# Seminar: Designing a Nanobody Against an HTH LytTR-Type Domain

Our target is the HTH LytTR-type domain-containing protein from Larkinella, and our binder is a nanobody.

Target sequence: MESTLVTHLSGWGNYTRIHYADGKEKVVCRTLKRALAKTPFSHFIRIHRKTAVNPFFVARIRWPANAQAGSARCIIKGSASPGGQSLTVSRRRIALVRRQFDQYHHVADGHS

Starting binder: QVQLQESGGGLVQAGGSLRLTCALSERISNIYIMGWFRQPPGKEREFVASLFWSSGRAHYTDSVKGRFTISRDNAENTLYLQMNSLKTEDTAVYYCAALILRPGSGGTLDNYWGQGTQVTVSS

The predicted pose of the binder on its target:
């Protein structure tokens, strides 16, 4: 099942673990960077050095109160956990990830 | 409340074409990404195509590349899927999905799924 509903990817070295909505996992011999460069994962968002998420399964991102409060949390639906799965947004990526989601604020303001 | 409504499904002979439409119930200015998923009979829902709204960058699953085209109407907040050279394995319920940034939320994202439209490709 090539692009079956995948909630997120986790990487280590030359391998990427593919996490499916039903809780199943598959490992491919490919770095996370290379997995994200091509279909079916090219639309995933990298939130951590070792993690990328399917944006269509993101339920919430919880931002830290300030830079010293730590990392952000990305809540994913479709795992075995009924309340969702919490994944770390690395501190160094918070600004980039926030800008990716916030870029529509600037476009929306221009149109309203 | 934002709702997605798919239309344009139906019965078509193999080799034929269909165009799916996904309309939002209201004008939304902060769409991040929209896309199409499909659920073949007896199988899990799978990714078909997606479109980053701001950039217009499209992504496709390998089995539909060269046959399907995802596009949008910026003014109408409408997503399209042009499906050409249809095959029997494209038979599925097709779902529209969207990820929308909630205004003023500090990063809260709302994900939405449509109810689906049936596409049946006969041999």
């Amino acid at each position: 099942m090539e692009s079956t509903l995948v909630t997120h990817l986790s990487g280590w070295g030359n391998y990427t673990r593919i996490h499916y909505a039903d809780g199943k996992e598959k490992v491919v011999c490919r770095t996370l960077k290379r997995a994200l460069a091509k279909t079916p994962f090219s639309h995933f968002i990298r939130i951590h050095r070792k993690t990328a998420v399917n944006p269509f399964f993101v339920a919430r991102i919880r931002w830290p109160a300030n830079a010293q409060a730590g990392s952000a949390r990305c809540i994913i639906k479709g795992s075995a956990s009924p309340g969702g799965q919490s994944l770390t947004v690395s501190r160094r990526r918070i600004a980039l990830v926030r800008r990716q989601f916030d870029q529509y604020h600037h476009v929306a303001d221009g149109h309203s | 409340q934002v709702q997605l409504q798919e239309s344009g499904g139906g019965l078509v002979q193999a080799g034929g074409s269909l165009r799916l439409t996904c309309a939002l119930s209201e004008r939304i200015s902060n769409i991040y990404i929209m896309g199409w998923f499909r659920q073949p009979p007896g199988k899990e829902r799978e990714f078909v195509a997606s479109l980053f709204w701001s950039s217009g960058r499209a992504h496709y699953t390998d089995s539909v590349k060269g046959r399907f085209t995802i596009s949008r109407d910026n003014a109408e907040n409408t997503l399209y899927l042009q499906m050409n050279s249809l095959k029997t394995e494209d038979t599925a319920v097709y779902y529209c999905a969207a990820l929308i940034l909630r205004p003023g939320s500090g990063g809260t994202l709302d994900n939405y799924w449509g109810q689906g439209t049936q596409v049946t490709v006969s041999s």

Every structure and every binding outcome in this talk is computed from models, not measured, so treat each effect as a prediction.

## F to Y at position 52

Residues are numbered straight along each chain, not by an antibody scheme. Our first variant changes F to Y at position 52, in the binder's CDR2. In the starting design, F52 rests against the target's H43.

What F to Y at position 52 produces, where the target is concerned, is tighter predicted binding. The pose shifts, and Y52 now lies loosely near target residues I45, P55 and Q100, while S54 loses a backbone hydrogen bond to Y104. These contacts don't fully explain the gain; perhaps an aromatic ring with a polar hydroxyl suits this mixed surface better. We carry Y52 forward.

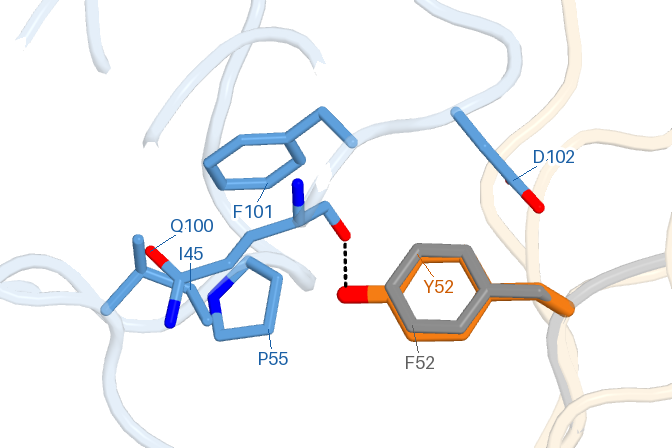
F to Y at position 52, with the old binder laid onto the new pose, near target residues I45, P55, Q100, F101 and D102; the old side chain is gray, the new one orange and the target blue. Dashes in these pictures mark polar contacts in a single prediction; the text counts only contacts that most of the models share.

## W to F at position 53

Next door in CDR2, this variant swaps W for F at position 53. In the best design so far, W53 has no lasting contact with the target.

If the binder takes on this mutation, its engagement with the target is predicted to be impaired. F53 makes no lasting contact either. Elsewhere, the side chain of Y32 gains a hydrogen bond to the backbone of F101, and Y52 settles against D102, but Y32 no longer lies against Y104. That lost aromatic contact may be part of the cost, though the contacts leave the result largely unexplained. W53 stays.

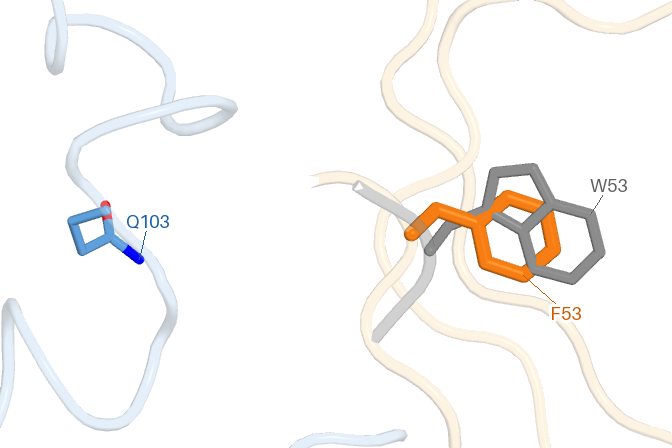
W to F at position 53, with target residue Q103.

## S to Y at position 55

Still in CDR2, we replace S with Y at position 55. S55 is small and polar, and it has no steady partner on the target.

There is reason to expect that S to Y at position 55 makes binding much weaker; the predicted drop is large. Yet Y55 does find a contact, against Q103, and Y32 gains a side-chain hydrogen bond to the backbone of F101. So new contacts don't guarantee a better binder. The likely problem is size: a large ring may crowd a spot that serine fills easily. We keep S55.

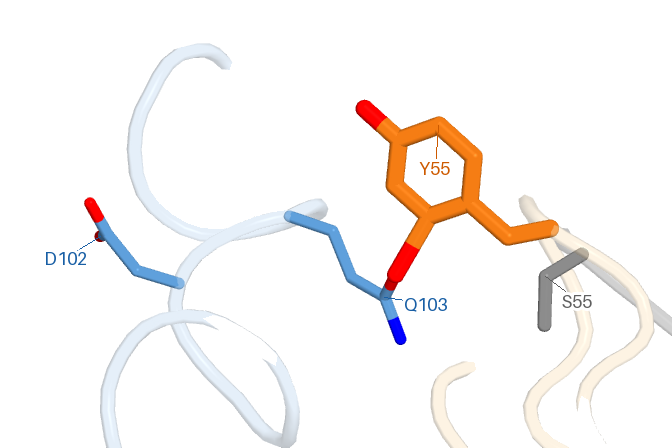
S to Y at position 55, with target residues D102 and Q103.

## I to M at position 33

Now to CDR1, where this variant puts M in place of I at position 33. I33 is a greasy side chain resting against P55 and F56 of the target.

Predicted binding affinity following I to M at position 33 turns out far lower. The model finds no placement for M33 that we can trust, so we can't read off new contacts. Methionine is also hydrophobic, so greasiness alone isn't enough; its longer, more flexible chain may fit less well. I33 remains.

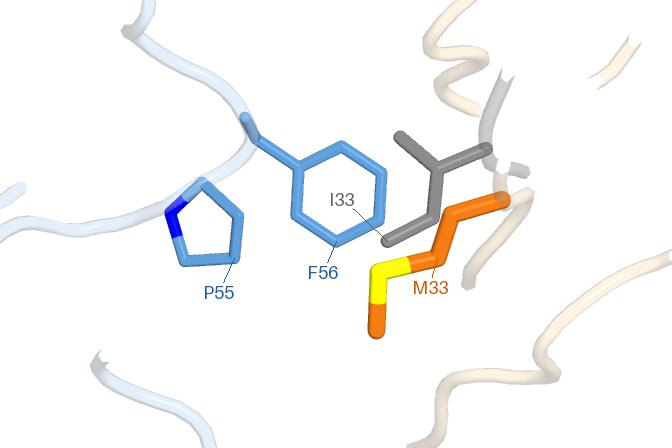
I to M at position 33, with target residues P55 and F56.

## I to Y at position 33

The same position gets a different replacement, I to Y. The starting point is unchanged: I33 against P55 and F56.

For the binder in complex with the target, this variant is predicted to be a strongly affinity-reducing change. Again the modelled pose is too uncertain to interpret. Tyrosine is bulkier than isoleucine and brings a polar hydroxyl, and my inference is that this pocket-facing spot has little room for the extra size. We hold on to I33.

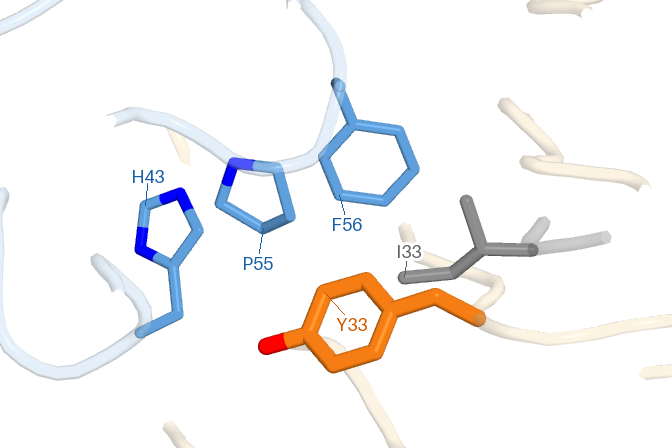
I to Y at position 33, with target residues H43, P55 and F56.

## L to P at position 109

We move to CDR3 and change L to P at position 109. L109 does two jobs: its backbone hydrogen-bonds with the backbone of the target's A59, and its side chain rests against that same residue.

Evaluated as a model, this binder is predicted to bind far more weakly than the best design so far. No reliable pose emerges. Proline has a rigid ring and no backbone N–H, so it probably disturbs the backbone pairing with A59. L109 stays.

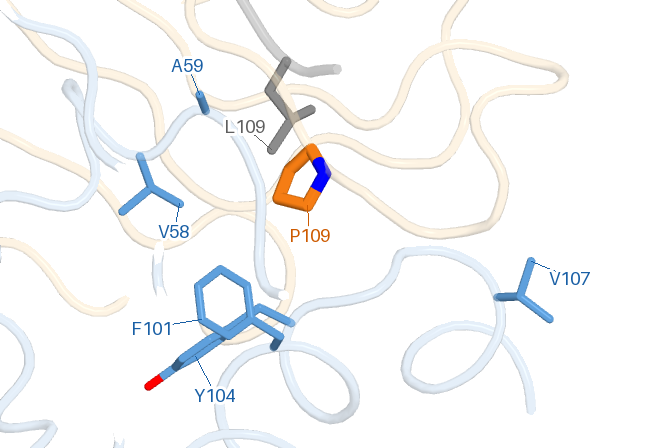
L to P at position 109, with target residues V58, A59, F101, Y104 and V107.

## T to V at position 108

One step back along CDR3, this variant makes T to V at position 108. The side chain of T108 hydrogen-bonds to R60 of the target.

What this mutation produces, where the target is concerned, is weaker predicted binding. V108 only brushes A59 and R60. The backbone of L109 picks up a hydrogen bond to K77, but the side chain of N111 loses its bond to the backbone of F56. Valine is about threonine's size but has no hydroxyl, so the missing polar contact with R60 is a reasonable suspect. T108 is kept.

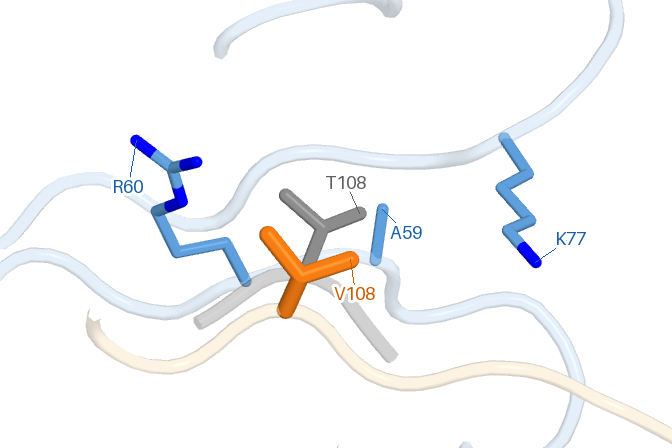
T to V at position 108, with target residues A59, R60 and K77.

## L to Y at position 99

Also in CDR3, we change L to Y at position 99. L99 lies lightly against target residues P55, F56 and V58, a hydrophobic neighborhood.

If the binder takes on L to Y at position 99, its engagement with the target will likely be badly impaired. The model can't place the variant with confidence. A plausible reading is that tyrosine is too large, or too polar at its tip, for a site that leucine suits. L99 remains.

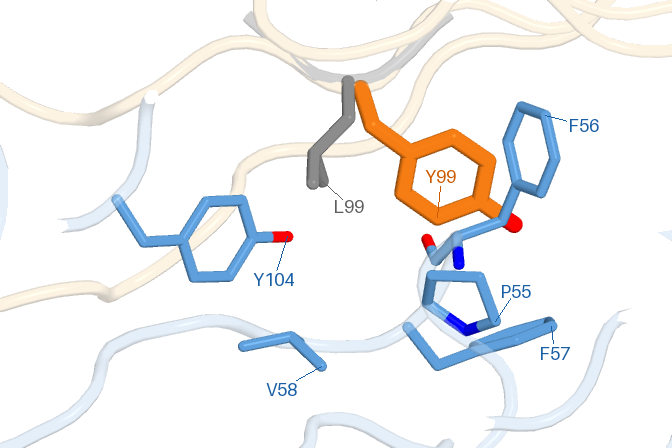
L to Y at position 99, laid onto the earlier design's pose, with target residues P55, F56, F57, V58 and Y104.

## S to K at position 55

Back in CDR2, position 55 now goes from S to K. As before, S55 has no steady contact with the target.

There is reason to expect that S to K at position 55 makes binding to the target weaker. K55 comes only loosely near Q103. Other residues gain contacts: the side chain of Y32 bonds to the backbone of F101, R45 rests against M1, and the side chain of W113 hydrogen-bonds to E2. None of this rescues the prediction. Lysine, like tyrosine here, is much bigger than serine, and bulk may again be the trouble. S55 stays.

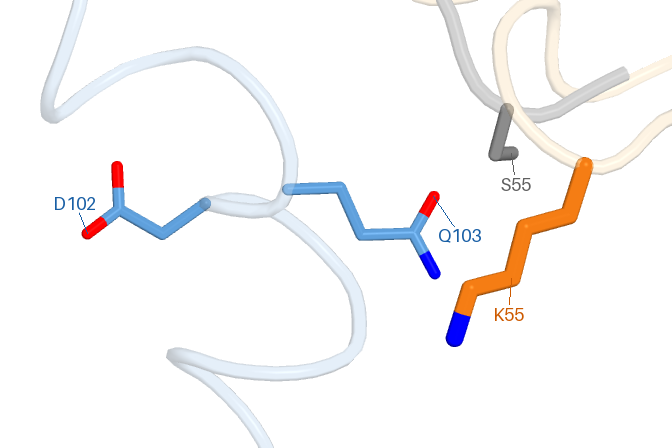
S to K at position 55, with target residues D102 and Q103.

## N to D at position 111

Near the end of CDR3, this variant exchanges N for D at position 111. The side chain of N111 hydrogen-bonds to the backbone of the target's F56.

Predicted binding affinity following this mutation turns out far lower, and the pose can't be trusted. The two side chains are nearly the same size, but aspartate normally carries a negative charge where asparagine is neutral. That charge probably makes it a poor substitute at this contact. We keep N111.

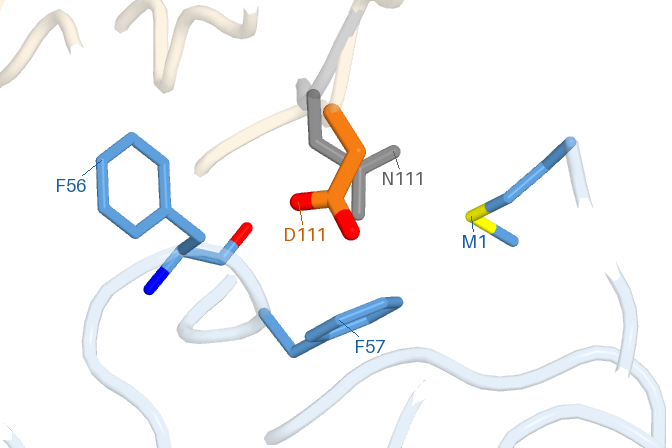
N to D at position 111, laid onto the earlier design's pose, with target residues M1, F56 and F57.

## L to A at position 109

We return to position 109, this time with L to A. L109 pairs with A59 through its backbone and covers it with its side chain.

For the binder in complex with the target, this variant is predicted to be an affinity-reducing change. The backbone pairing survives, but the side-chain contact disappears and the pose shifts. Y32 now rests against Q100, the side chain of Y52 bonds to the backbone of H43, and G107 pairs with I61, backbone to backbone. Alanine is simply small, so lost hydrophobic cover is the likely cost. L109 stays.

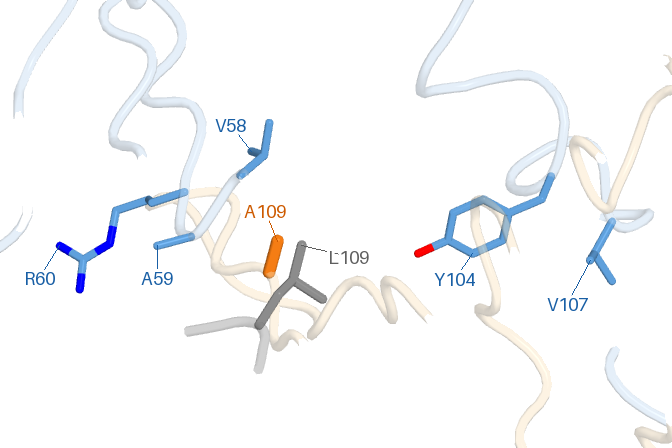
L to A at position 109, with target residues V58, A59, R60, Y104 and V107.

## G to M at position 107

Also in CDR3, this variant places M where G was at position 107. G107 lies lightly along A59 and R60 of the target.

Evaluated as a model, this binder is predicted to bind about as strongly as the best design so far. The pose shifts, and M107 both pairs with the backbone of I61 and rests against it. Y32, R45 and Y52 gain contacts with F101, M1 and D102. In exchange, Y32 leaves Y104 and H59 leaves H43. Gains and losses may roughly cancel. With no predicted advantage, we keep G107.

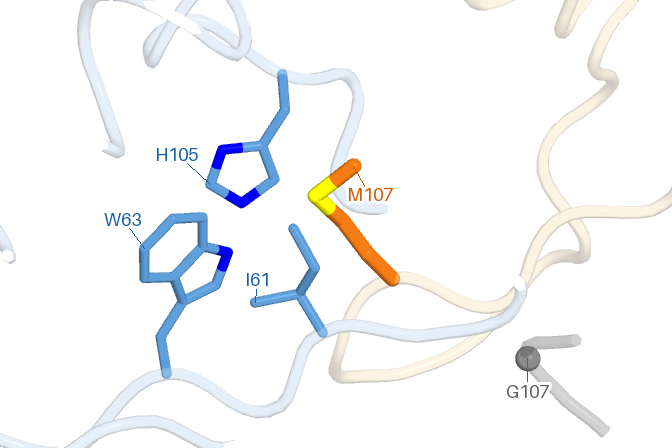
G to M at position 107, with the old binder laid onto the new pose, near target residues I61, W63 and H105.

## G to S at position 35

In CDR1, we change G to S at position 35. G35 has only a slight contact with F56 of the target.

What G to S at position 35 produces, where the target is concerned, is much weaker predicted binding. No dependable pose comes out. Serine is small, but glycine has no side chain at all, so even this addition may be too much for the space. G35 remains.

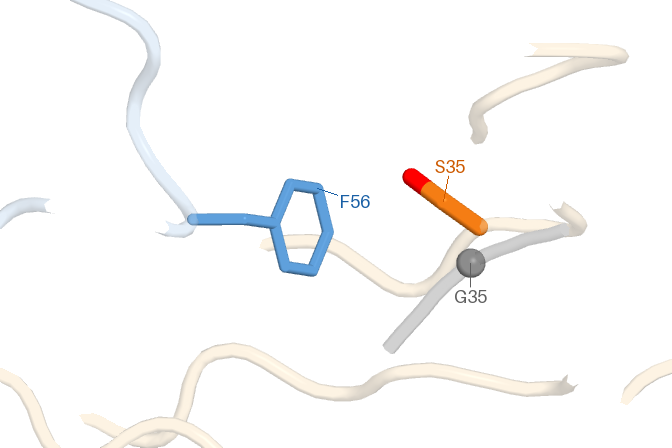
G to S at position 35, with target residue F56.

## I to L at position 33

Position 33 comes up once more, now as I to L. I33 still rests against P55 and F56.

If the binder takes on this mutation, its engagement with the target is predicted to be enhanced. L33 keeps both of those contacts. Around it, the side chain of Y32 bonds to the backbone of F101, Y52 rests against D102, and the side chain of R57 bonds to the backbone of R99. Leucine matches isoleucine in size and greasiness but branches differently, which may let it settle better. L33 joins Y52 in the best design so far.

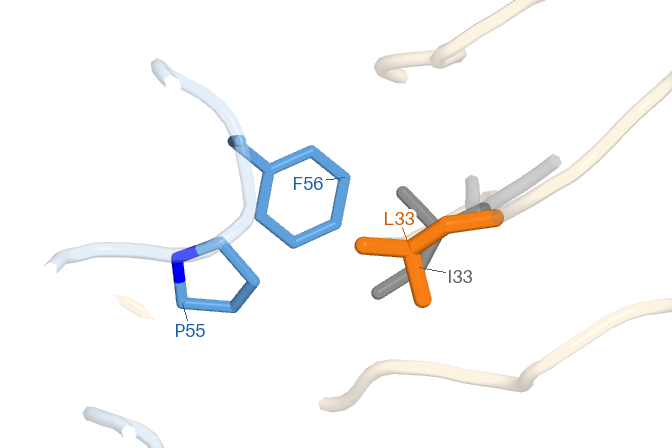
I to L at position 33, with target residues P55 and F56.

## L to F at position 109

This variant takes L to F at position 109. In the current design, L109 pairs with the backbone of A59 and rests against both A59 and Y104.

There is reason to expect that L to F at position 109 makes binding neither stronger nor weaker. F109 keeps the pairing and the contact with A59 but leaves Y104, and so does Y32. Phenylalanine is still large and hydrophobic, which probably preserves most of what leucine provides. We keep L109.

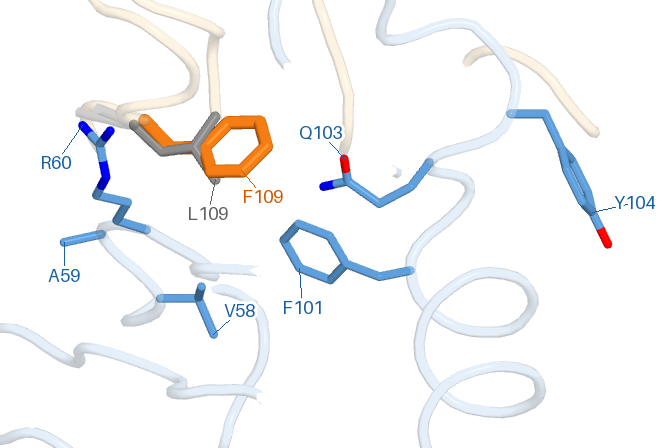
L to F at position 109, with target residues V58, A59, R60, F101, Q103 and Y104.

## A to T at position 58

Our last variant changes A to T at position 58, in CDR2. A58 has no steady contact with the target.

Predicted binding affinity following A to T at position 58 turns out higher. T58 doesn't touch the target steadily either. Elsewhere, the side chain of S54 bonds to Q103, L99 rests against F56, and L101 against A108. Y32 and Y52 leave F101, and Y52 loses its hydrogen bond to the backbone of Q100. Any benefit is therefore probably indirect, and the contacts don't settle how it arises. T58 is carried forward.

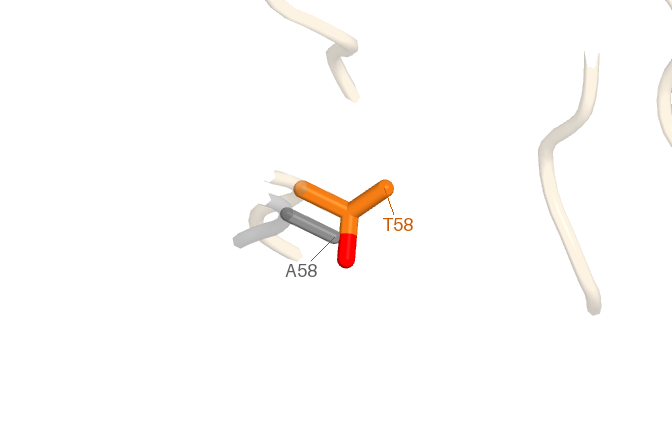
A to T at position 58, where no target residue is close enough to be drawn.

## The final design

The overall best combines Y52, L33 and T58, and it is predicted to bind far more strongly than the starting design.

Final binder: QVQLQESGGGLVQAGGSLRLTCALSERISNIYLMGWFRQPPGKEREFVASLYWSSGRTHYTDSVKGRFTISRDNAENTLYLQMNSLKTEDTAVYYCAALILRPGSGGTLDNYWGQGTQVTVSS

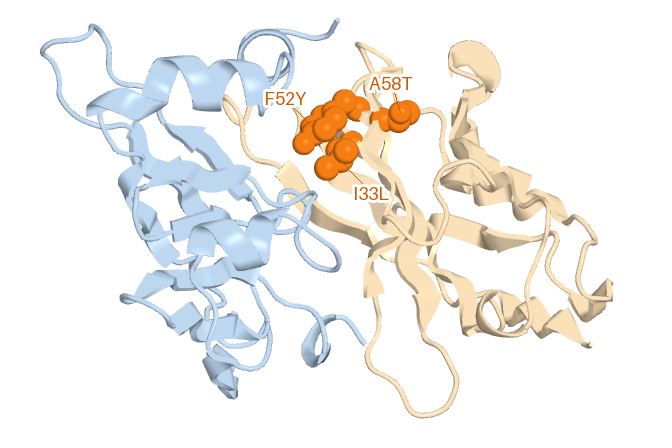
The whole final complex, with the target pale blue, the binder pale orange and the side chains that differ from the start shown as orange spheres.

## What this target wants from a binder

The predictions favor a hydrophobic core around the target's P55 and F56. At position 33, leucine does best, isoleucine is acceptable, and methionine and tyrosine look poor. Position 99 favors leucine over tyrosine, and position 35 favors bare glycine over serine.

Along A59 and R60, CDR3 needs both backbone pairing and the right side chains. Position 109 wants a large hydrophobic residue: leucine and phenylalanine are predicted to be equivalent, alanine gives up cover, and proline is the one to avoid. Threonine at 108 is preferred over valine, consistent with a useful hydroxyl near R60. Asparagine at 111 should not become aspartate. Position 107 tolerates methionine, but gains nothing from it.

In CDR2, tyrosine at 52 beats phenylalanine, and tryptophan at 53 beats phenylalanine, though the contacts explain neither preference well. Keep 55 small: tyrosine and lysine both look worse than serine. Threonine at 58 helps without steady contact, so a useful residue need not touch the target.

The final model also shows charge pairs worth preserving, R57 with the target's D102 and D110 with K77. R102 sits near K77 with the same charge, a possible weak point. None of these three was varied, so their importance remains an inference.